# Side-chain replacements in a nanobody against a bacterial MmcQ/YjbR family protein

The starting design is a 112-residue nanobody (VHH), modelled against a mostly helical surface of a bacterial MmcQ/YjbR family DNA-binding protein. All structures and binding effects described here are computed, not measured.

Target sequence: MDRITVNPLTFADVCALAATLPSVEVGTSYGTPALKVRDKAFARLWEDGTTLVLKVPFAVRDHLLASAPATYFVTDHYLGYPAVLVRLGAANTEELTPLLEEAWRQVAPKRLLQEHERLHGDSKSQPG

Starting binder sequence: EVQLVESGGGLVQAGGSLRLSCVASGITIRNREMAWYRQPPGNERDWVATIRGGSTVYADSVKGRFTVSRDNAKNTLYLQMNSLEPEDTATYYCWDPRNYIWGQGTLVTVSS

Structure prediction before any mutation:
């Protein structure tokens, strides 16, 4: 089989995916690298260096856990928090990119959200 | 541009059935991951079901009563809802996870 082997994603790859989002900064949260907007984290690297903690609405988390359990999981610690854990070794950029944007939207100020939607020249459905 | 348009909602008695449709444009739904969600009046949006390629997964609350399918020729996603209960009353949305796009929704009201 001549299938191209996909290299595991790293946090640096995640940062590159998020670089198109307005005002994203790389910082730290709980002692590990994090993606932030206006000092609010929406993604962080877990202490194992290969798992991403990503903000997502609970209903979207339910979908991810059911449809792609090899990639997405949750621990008891995170059950009550609107986040999912992402195994970067199993993730792909096509699936992760819209999730990163949605995580950014959850923490970005309203003015920044409105500017982002204007610059894209299209209208995306708002989260319910 | 991507659009999802749901239809088929309405008023139905408990124990009844409805089939919802979601017509997609700007994308091809064949083999694409698509999902159904619902938002009960005054509540948060809940995940209902997901179809990915030939596989389907369901929330526990609807398993055995709801079936997701698609017609690739019509670029349409379906939700067959059987044995409806008043707790199924909600606005139902289809969702394209790749673009993070929601439809405008279709209201289902299940009377006792």
């Amino acid at each position: 089989m001549d299938r191209i082997t996909v290299n595991p994603l790293t946090f640096a790859d995640v940062c590159a995916l998020a670089a198109t989002l307005p005002s994203v900064e790389v910082g730290t949260s709980y002692g590990t690298p994090a993606l932030k907007v206006r000092d609010k984290a929406f993604a962080r690297l877990w202490e194992d260096g290969t798992t991403l903690v990503l903000k997502v609405p609970f209903a979207v988390r339910d979908h991810l856990l059911a449809s792609a359990p090899a990639t997405y999981f949750v621990t008891d610690h995170y059950l009550g928090y609107p986040a999912v854990l992402v195994r970067l070794g199993a993730a792909n950029t096509e699936e992760l990119t819209p999730l990163l944007e949605e995580a950014w939207r959850q923490v970005a100020p309203k003015r920044l959200l409105q500017e982002h939607e204007r610059l894209h020249g299209d209208s995306k459905s708002q989260p319910g | 541009e991507v659009q999802l348009v749901e239809s088929g909602g309405g008023l139905v008695q408990a124990g009844g059935s409805l089939r919802l449709s979601c017509v997609a444009s700007g994308i091809t739904i064949r083999n694409r991951e698509m999902a159904w969600y619902r938002q009960p009046p005054g509540n948060e949006r809940d995940w209902v079901a997901t179809i990915r390629g030939g596989s389907t997964v369901y929330a526990d609350s609807v398993k055995g009563r709801f079936t997701v399918s698609r017609d690739n020729a019509k670029n349409t996603l379906y939700l067959q809802m059987n044995s409806l209960e008043p707790e199924d009353t909600a606005t139902y949305y289809c969702w394209d996870p790749r673009n993070y796009i929601w439809g405008q929704g279709t209201l289902v009201t299940v009377s006792s």

Numbering is sequential along each chain and follows no antibody scheme. On one target helix, His63 accepts or donates hydrogen bonds with binder Glu33 (CDR1) and Thr50 (CDR2), and lies against binder Trp47 (framework) and Trp95 (CDR3). Binder Tyr37 and Val57 meet the same helix. Along a second helix, binder Arg52 (CDR2) and Arg98 (CDR3) form salt bridges with target Glu95 and Glu94, respectively, while binder Tyr100 (CDR3) rests on target Glu102.

Each candidate is built from and compared with the incumbent, the best binder so far.

## Tyrosine 100 to methionine

The tyrosine 100 to methionine variant is predicted to lose much of its affinity. The tyrosine lies against target Glu102, whereas the methionine variant cannot be placed reliably. A flexible thioether may be a poor substitute for the broad ring.

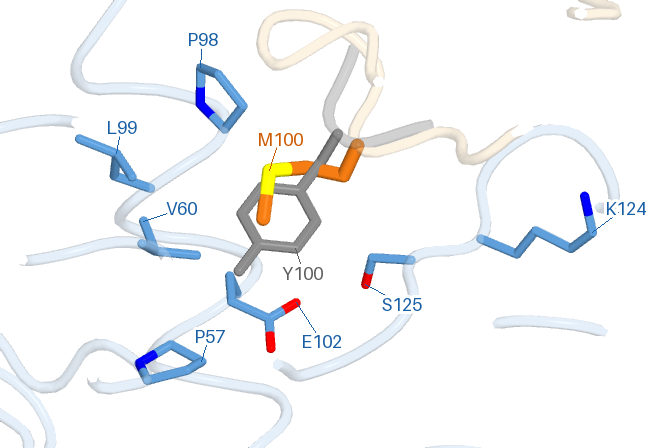
Binder tyrosine 100 (gray) to methionine (orange), with target residues in blue, including Val60, Leu99 and Glu102. Here and below, any dashes link polar atoms that lie close in one sampled model; the text follows the consensus of the predictions, so the two can differ.

## Arginine 98 to aspartate

With arginine 98 changed to aspartate, the modelled binder appears to bind far less tightly. Arginine pairs with target Glu94, and aspartate would bring a like charge toward it. Repulsion is plausible, although the candidate's position is too uncertain to show it.

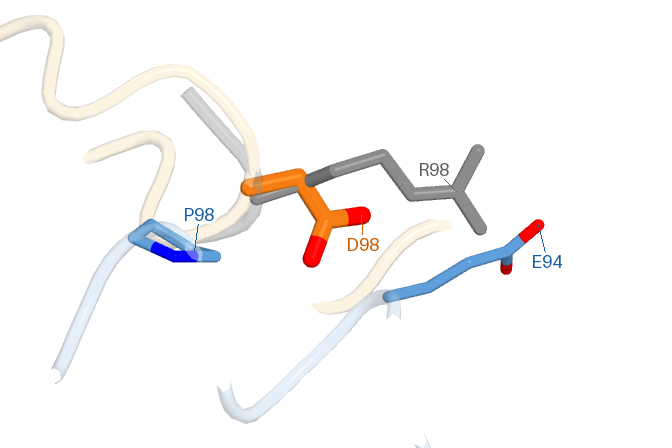
Arginine 98 to aspartate, overlaid on the incumbent's pose near target Glu94 and Pro98.

## Arginine 52 to lysine, arginine 98 to lysine and tyrosine 100 to glutamine

Relative to the incumbent, lysines at 52 and 98 with glutamine at 100 are predicted to strongly disfavor complex formation. The charges are retained, but the partners of target Glu95, Glu94 and Glu102 all change, and no dependable arrangement emerges. No single replacement can be blamed.

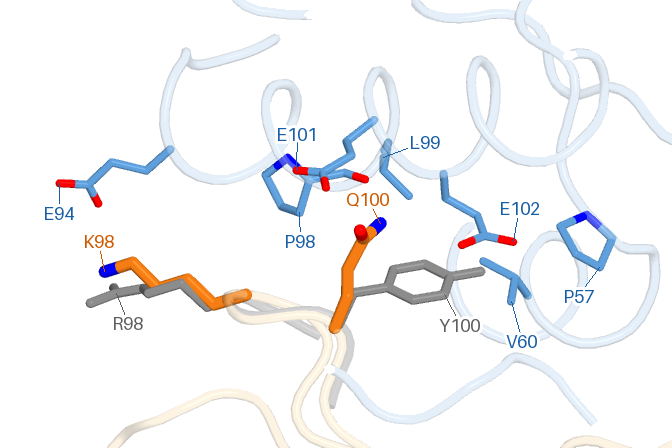
Tyrosine 100 to glutamine and arginine 98 to lysine, overlaid on the incumbent's pose near target Glu94 and Glu102.

## Arginine 52 to isoleucine, tryptophan 95 to tyrosine and arginine 98 to phenylalanine

Once isoleucine 52, tyrosine 95 and phenylalanine 98 are introduced, the nanobody becomes a much weaker predicted binder. Both salt-bridging groups are removed, and the ring that met target Val60 and His63 shrinks. The new contacts are uncertain and the effects inseparable.

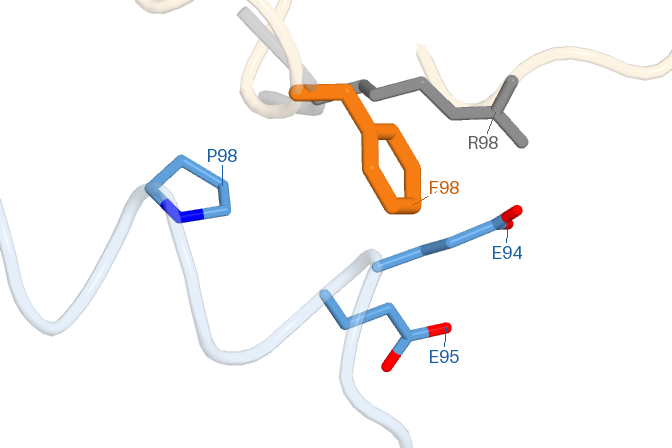
Arginine 98 to phenylalanine, overlaid on the incumbent's pose near target Glu94, Glu95 and Pro98.

## Glutamate 33 to aspartate

Incorporating aspartate for glutamate 33 is expected to boost affinity. The shorter side chain gives up hydrogen bonds to target His63 and Ser67, along with its packing against His63, and remains near the like charge of target Glu95. These contacts do not explain the gain. The candidate becomes the incumbent, carrying Asp33 forward.

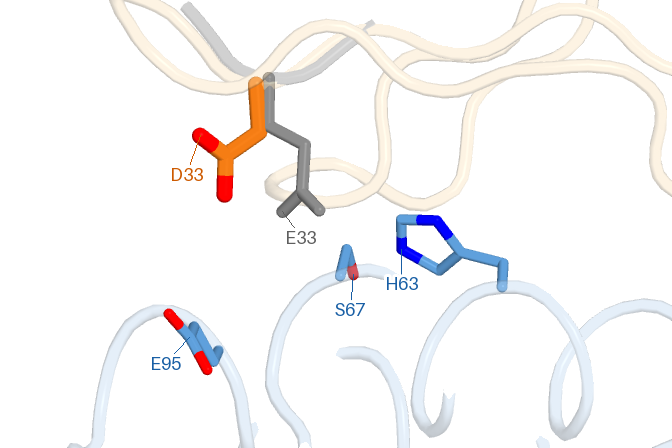
Glutamate 33 to aspartate, with target His63, Ser67 and Glu95.

## Threonine 50 to serine, arginine 52 to glutamate and valine 57 to threonine

The variant with serine 50, glutamate 52 and threonine 57 probably binds far less strongly, by prediction. The original CDR2 residues meet target His63, Ala66, Ser67 and Glu95, while the candidate has no clear placement. Charge reversal opposite Glu95 is a possible cause, but is not isolated.

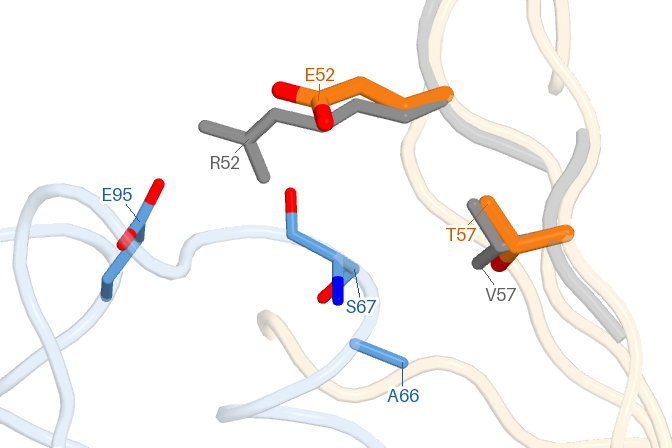
Arginine 52 to glutamate and valine 57 to threonine, overlaid on the incumbent's pose near target Ala66, Ser67 and Glu95.

## Arginine 52 to leucine

The arginine 52 to leucine variant suffers a large loss of computed affinity. Arginine rests on target Ser67 and forms a salt bridge with target Glu95. Leucine cannot supply that charge, which may be why no well-defined complex results.

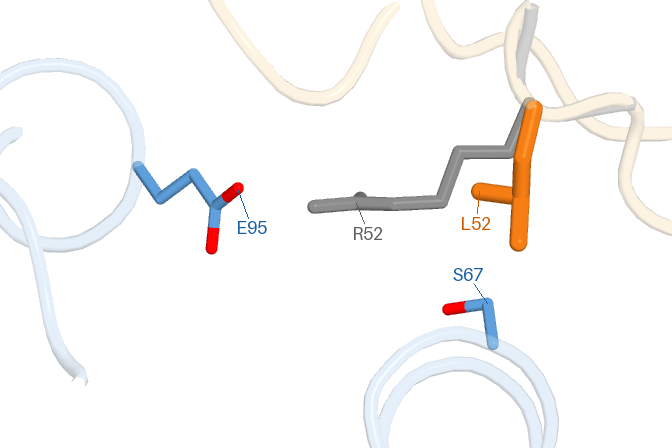
Arginine 52 to leucine, overlaid on the incumbent's pose near target Ser67 and Glu95.

## Arginine 98 to methionine

With arginine 98 changed to methionine, the binder appears in the model to bind much less tightly. Methionine still lies against target Glu94, but the salt bridge is gone. A long side chain without a positive charge thus seems insufficient.

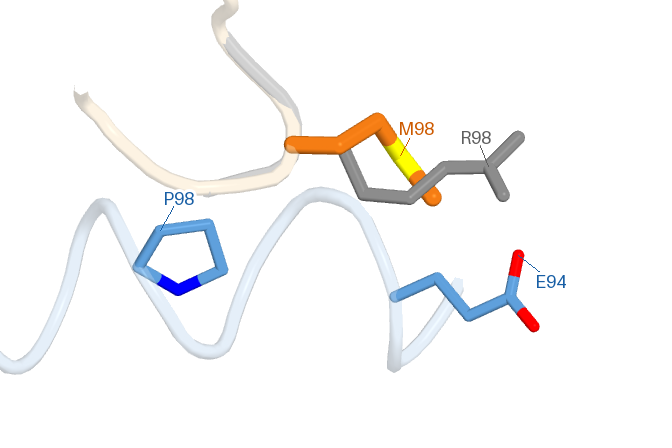
Arginine 98 to methionine, with target Glu94 and Pro98.

## Arginine 98 to tyrosine

Relative to the incumbent, arginine 98 to tyrosine seems to strongly disfavor the modelled complex. The salt bridge to target Glu94 disappears, tyrosine finds no lasting partner, and the binder shifts. A neutral ring apparently cannot stand in for the cation.

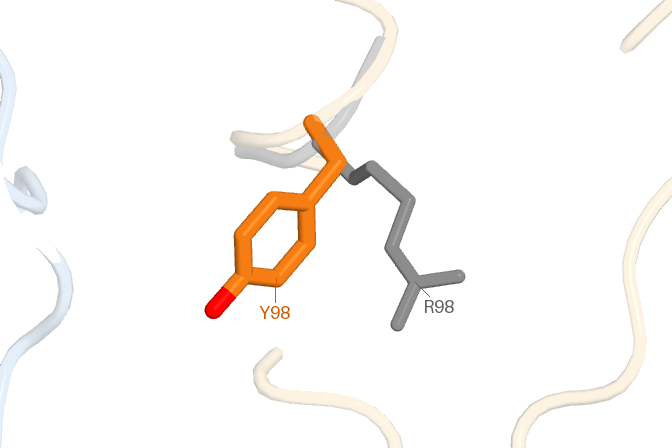
Arginine 98 to tyrosine, with the incumbent overlaid on the new pose and no target residue near enough to draw.

## Threonine 50 to isoleucine

Once isoleucine replaces threonine 50, the nanobody is predicted to become a far weaker binder. Threonine hydrogen-bonds to target His63 and fits against both it and Ser67. Isoleucine keeps the branching but trades the hydroxyl for nonpolar bulk, which may matter, though its contacts are unresolved.

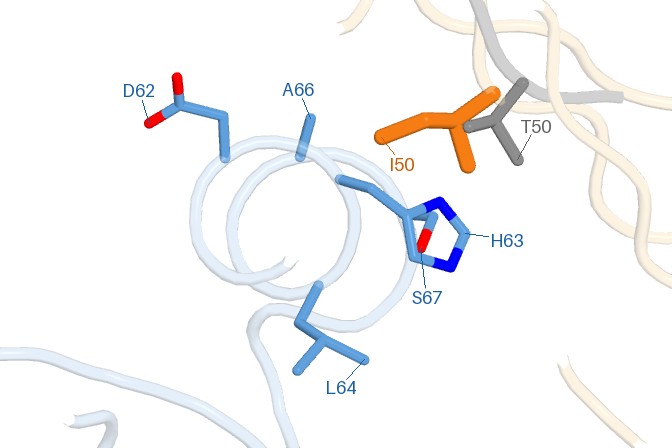
Threonine 50 to isoleucine, overlaid on the incumbent's pose near target His63, Ala66 and Ser67.

## Threonine 50 to tryptophan

Incorporating tryptophan for threonine 50 is expected to reduce affinity sharply. The candidate has no trustworthy bound geometry. An indole probably crowds the space beside target His63 and Ser67, and it lacks threonine's hydroxyl.

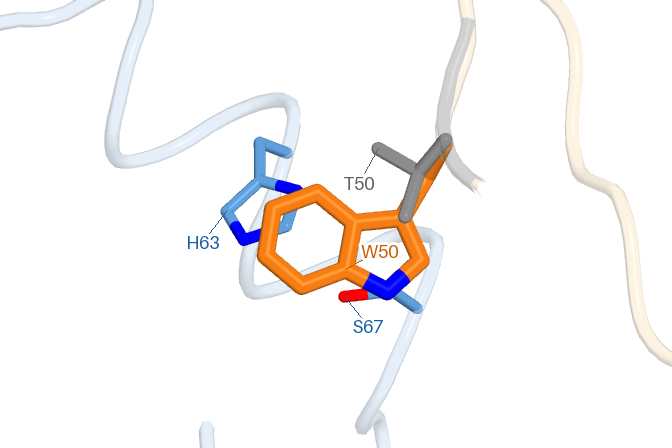
Threonine 50 to tryptophan, overlaid on the incumbent's pose near target His63 and Ser67.

## Aspartate 33 to leucine, proline 97 to isoleucine and arginine 98 to lysine

The variant with leucine 33, isoleucine 97 and lysine 98 is predicted to bind much less strongly. In the incumbent, Asp33 sits near target Glu95, Pro97 in CDR3 grazes target His63 and Pro98, and Arg98 pairs with target Glu94. The candidate cannot be positioned securely, and the responsible replacement is unknown.

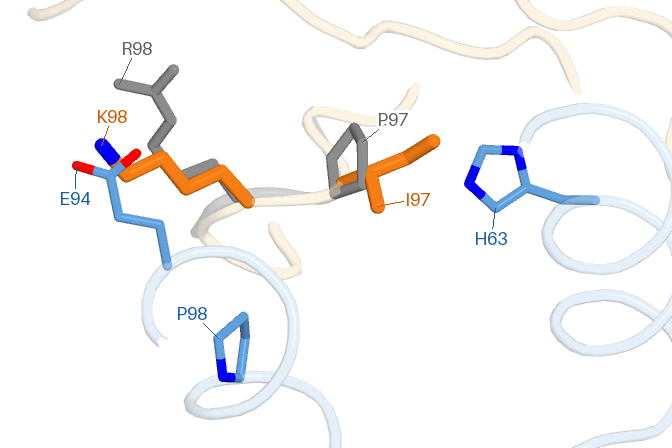
Proline 97 to isoleucine and arginine 98 to lysine, overlaid on the incumbent's pose near target His63, Glu94 and Pro98.

## Arginine 98 to lysine

The arginine 98 to lysine variant gains predicted affinity. The salt bridge to target Glu94 gives way to glancing contact with target Glu94 and Pro98, which does not account for the improvement. Since aspartate, methionine and tyrosine all fare poorly, positive charge near this acidic surface may matter more than a fixed ion pair. Lys98, previously seen only in unsuccessful combinations, joins Asp33 in the incumbent.

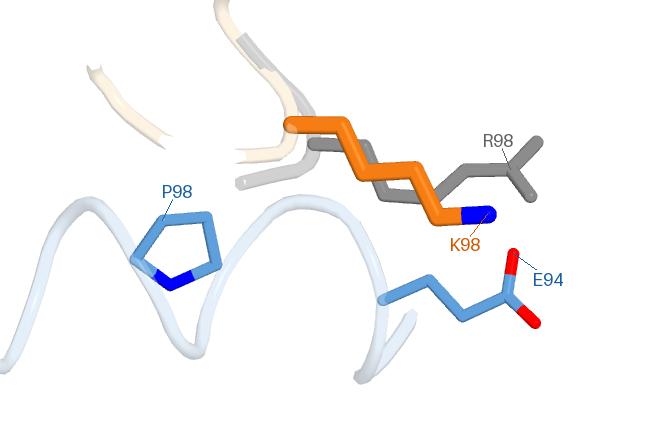
Arginine 98 to lysine, with target Glu94 and Pro98.

## Threonine 50 to serine

With threonine 50 changed to serine, the modelled binder appears to bind far less tightly. Serine keeps the hydrogen bond to target His63 but loses the packing against His63 and Ser67. Binder Arg52 also leaves target Ser67, and binder Tyr37 exchanges contact with target Val60 for a hydrogen bond to the target Ala59 backbone. Taken with the isoleucine result, this suggests that threonine's methyl and hydroxyl both count.

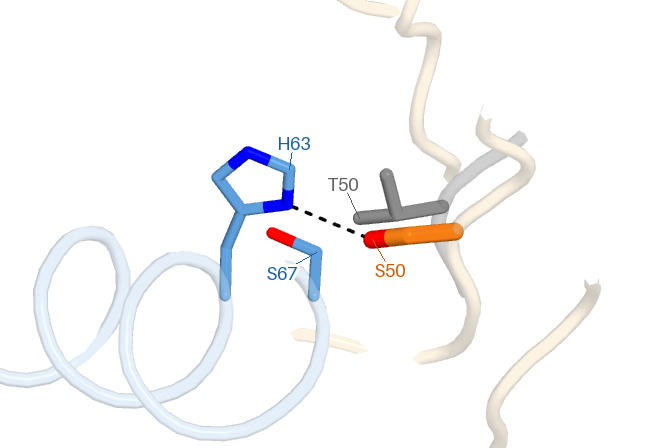
Threonine 50 to serine, with target His63 and Ser67.

## Tyrosine 100 to serine

Relative to the incumbent, tyrosine 100 to serine is computed to heavily disfavor complex formation. Serine is probably too small to cover target Glu102 as the ring does, although the binding geometry is left in doubt.

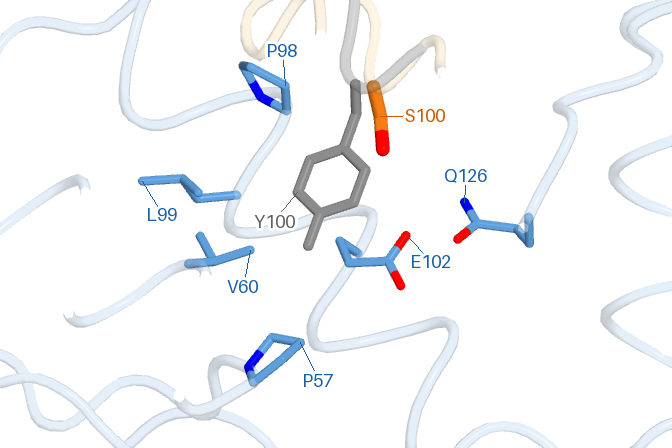
Tyrosine 100 to serine, overlaid on the incumbent's pose near target Val60, Leu99 and Glu102.

## Tyrosine 100 to methionine, alongside Asp33 and Lys98

Once methionine replaces tyrosine 100 in this background, the nanobody again becomes a much weaker predicted binder. The ring that met target Glu102 is removed, and no reliable complex is found. The recurrence suggests that hydrophobicity alone is not enough here.

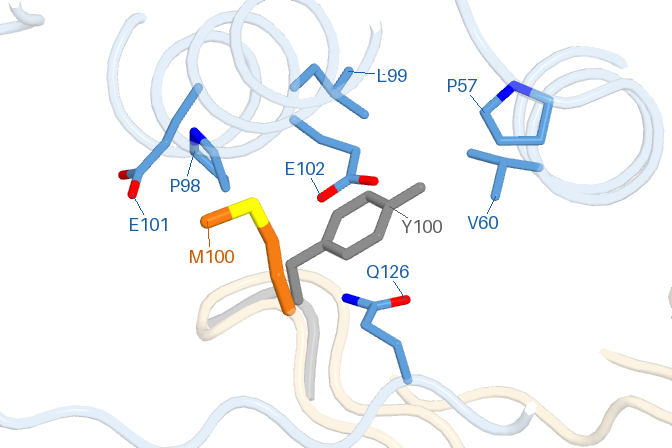
Tyrosine 100 to methionine, overlaid on the incumbent's pose near target Val60, Leu99 and Glu102.

## Asparagine 99 to aspartate

Incorporating aspartate for asparagine 99 in CDR3 is expected to reduce affinity greatly. Asparagine has no persistent target partner and the candidate's placement is uncertain, so contacts offer no explanation. Added negative charge may be unfavorable near the target's glutamate-rich helix.

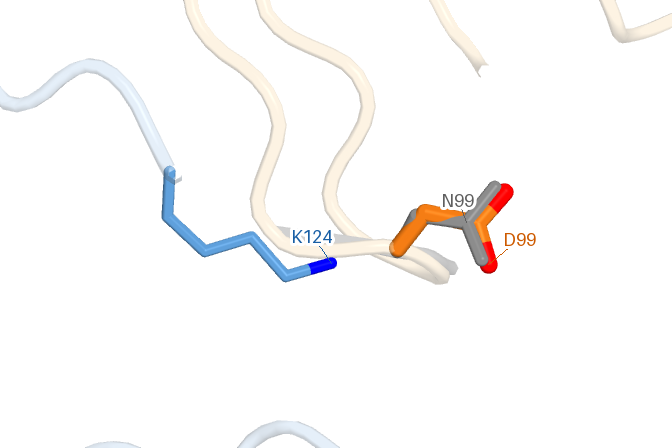
Asparagine 99 to aspartate, overlaid on the incumbent's pose near target Lys124.

## Arginine 52 to isoleucine

The arginine 52 to isoleucine variant probably binds far less strongly, according to the computation. Arginine's contacts with target Ser67 and Glu95 give way to an ill-defined interface. As with leucine, loss of the salt bridge is a likely reason.

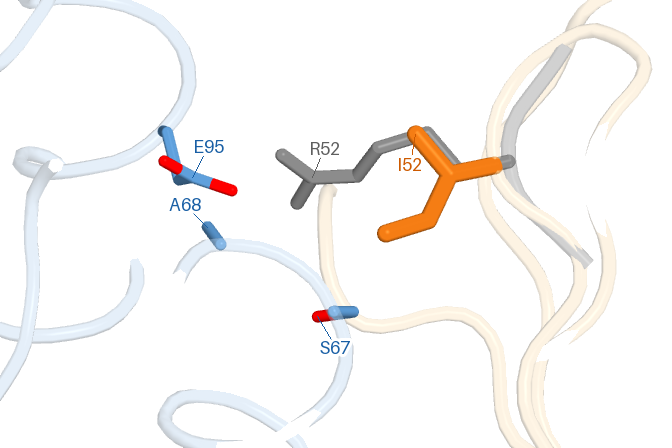
Arginine 52 to isoleucine, overlaid on the incumbent's pose near target Ser67, Ala68 and Glu95.

## Arginine 30 to serine, valine 57 to proline and proline 97 to leucine

The variant with serine 30, proline 57 and leucine 97 gains computed affinity. Position 30 in CDR1 makes no consistent contact before or after. Pro57 keeps valine's contact with target Ala66 but not with Ser67. Where Pro97 only brushes target His63 and Pro98, Leu97 settles against target Glu95 and Leu99.

Elsewhere, binder Asp33 gains hydrogen bonds to target His63 and Ser67, and binder Tyr100 reaches target Val60. Leucine's added nonpolar contact may contribute, but no replacement is tested alone. All three are carried forward.

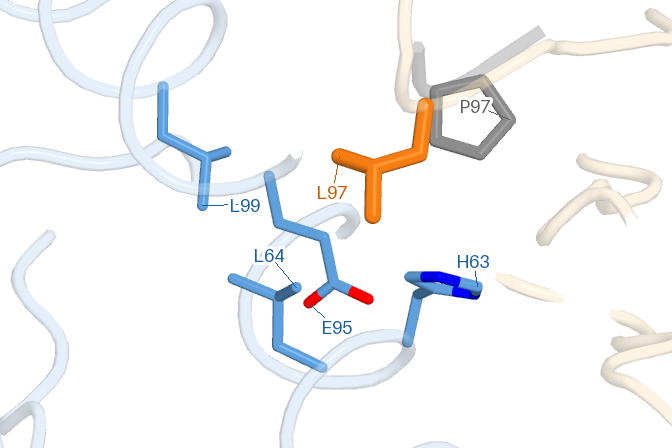
Proline 97 to leucine, with target His63, Leu64, Glu95 and Leu99.

## The resulting design and the target's preferences

The best design overall differs from the start by Ser30, Asp33, Pro57, Leu97 and Lys98. It is predicted to bind far better than the starting nanobody, and its interface is modelled with confidence.

Final binder sequence: EVQLVESGGGLVQAGGSLRLSCVASGITISNRDMAWYRQPPGNERDWVATIRGGSTPYADSVKGRFTVSRDNAKNTLYLQMNSLEPEDTATYYCWDLKNYIWGQGTLVTVSS

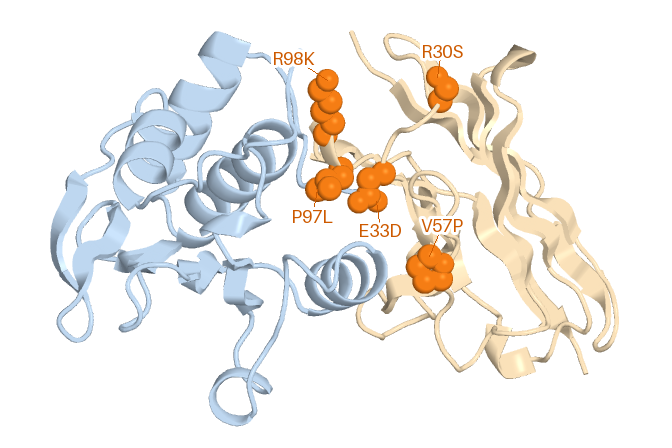
The final complex, with the target pale blue, the binder pale orange and side chains that differ from the start as orange spheres.

Against the target helix spanning Ala59 to Ser67, the predictions favor aromatic packing around a compact polar center. Binder Tyr37, Trp47, Trp95 and Trp102 supply the rings, though none is varied alone, and Pro57 meets target Ala66. Binder Asp33 and Thr50 hydrogen-bond to target His63. Aspartate is preferred to glutamate at 33, and threonine to both the smaller and the larger side chains tried at 50.

Against the target's acidic helix, the predictions favor arginine at binder position 52, a cation at 98, preferably lysine, and tyrosine at 100, whose ring covers target Val60, Leu99 and Glu102. Leucine at binder position 97 adds packing, but is supported only in combination with Ser30 and Pro57. The predictions argue against removing the binder's positive charge at 52 or 98, placing an acid at 99, resizing Thr50 or giving up the ring at 100.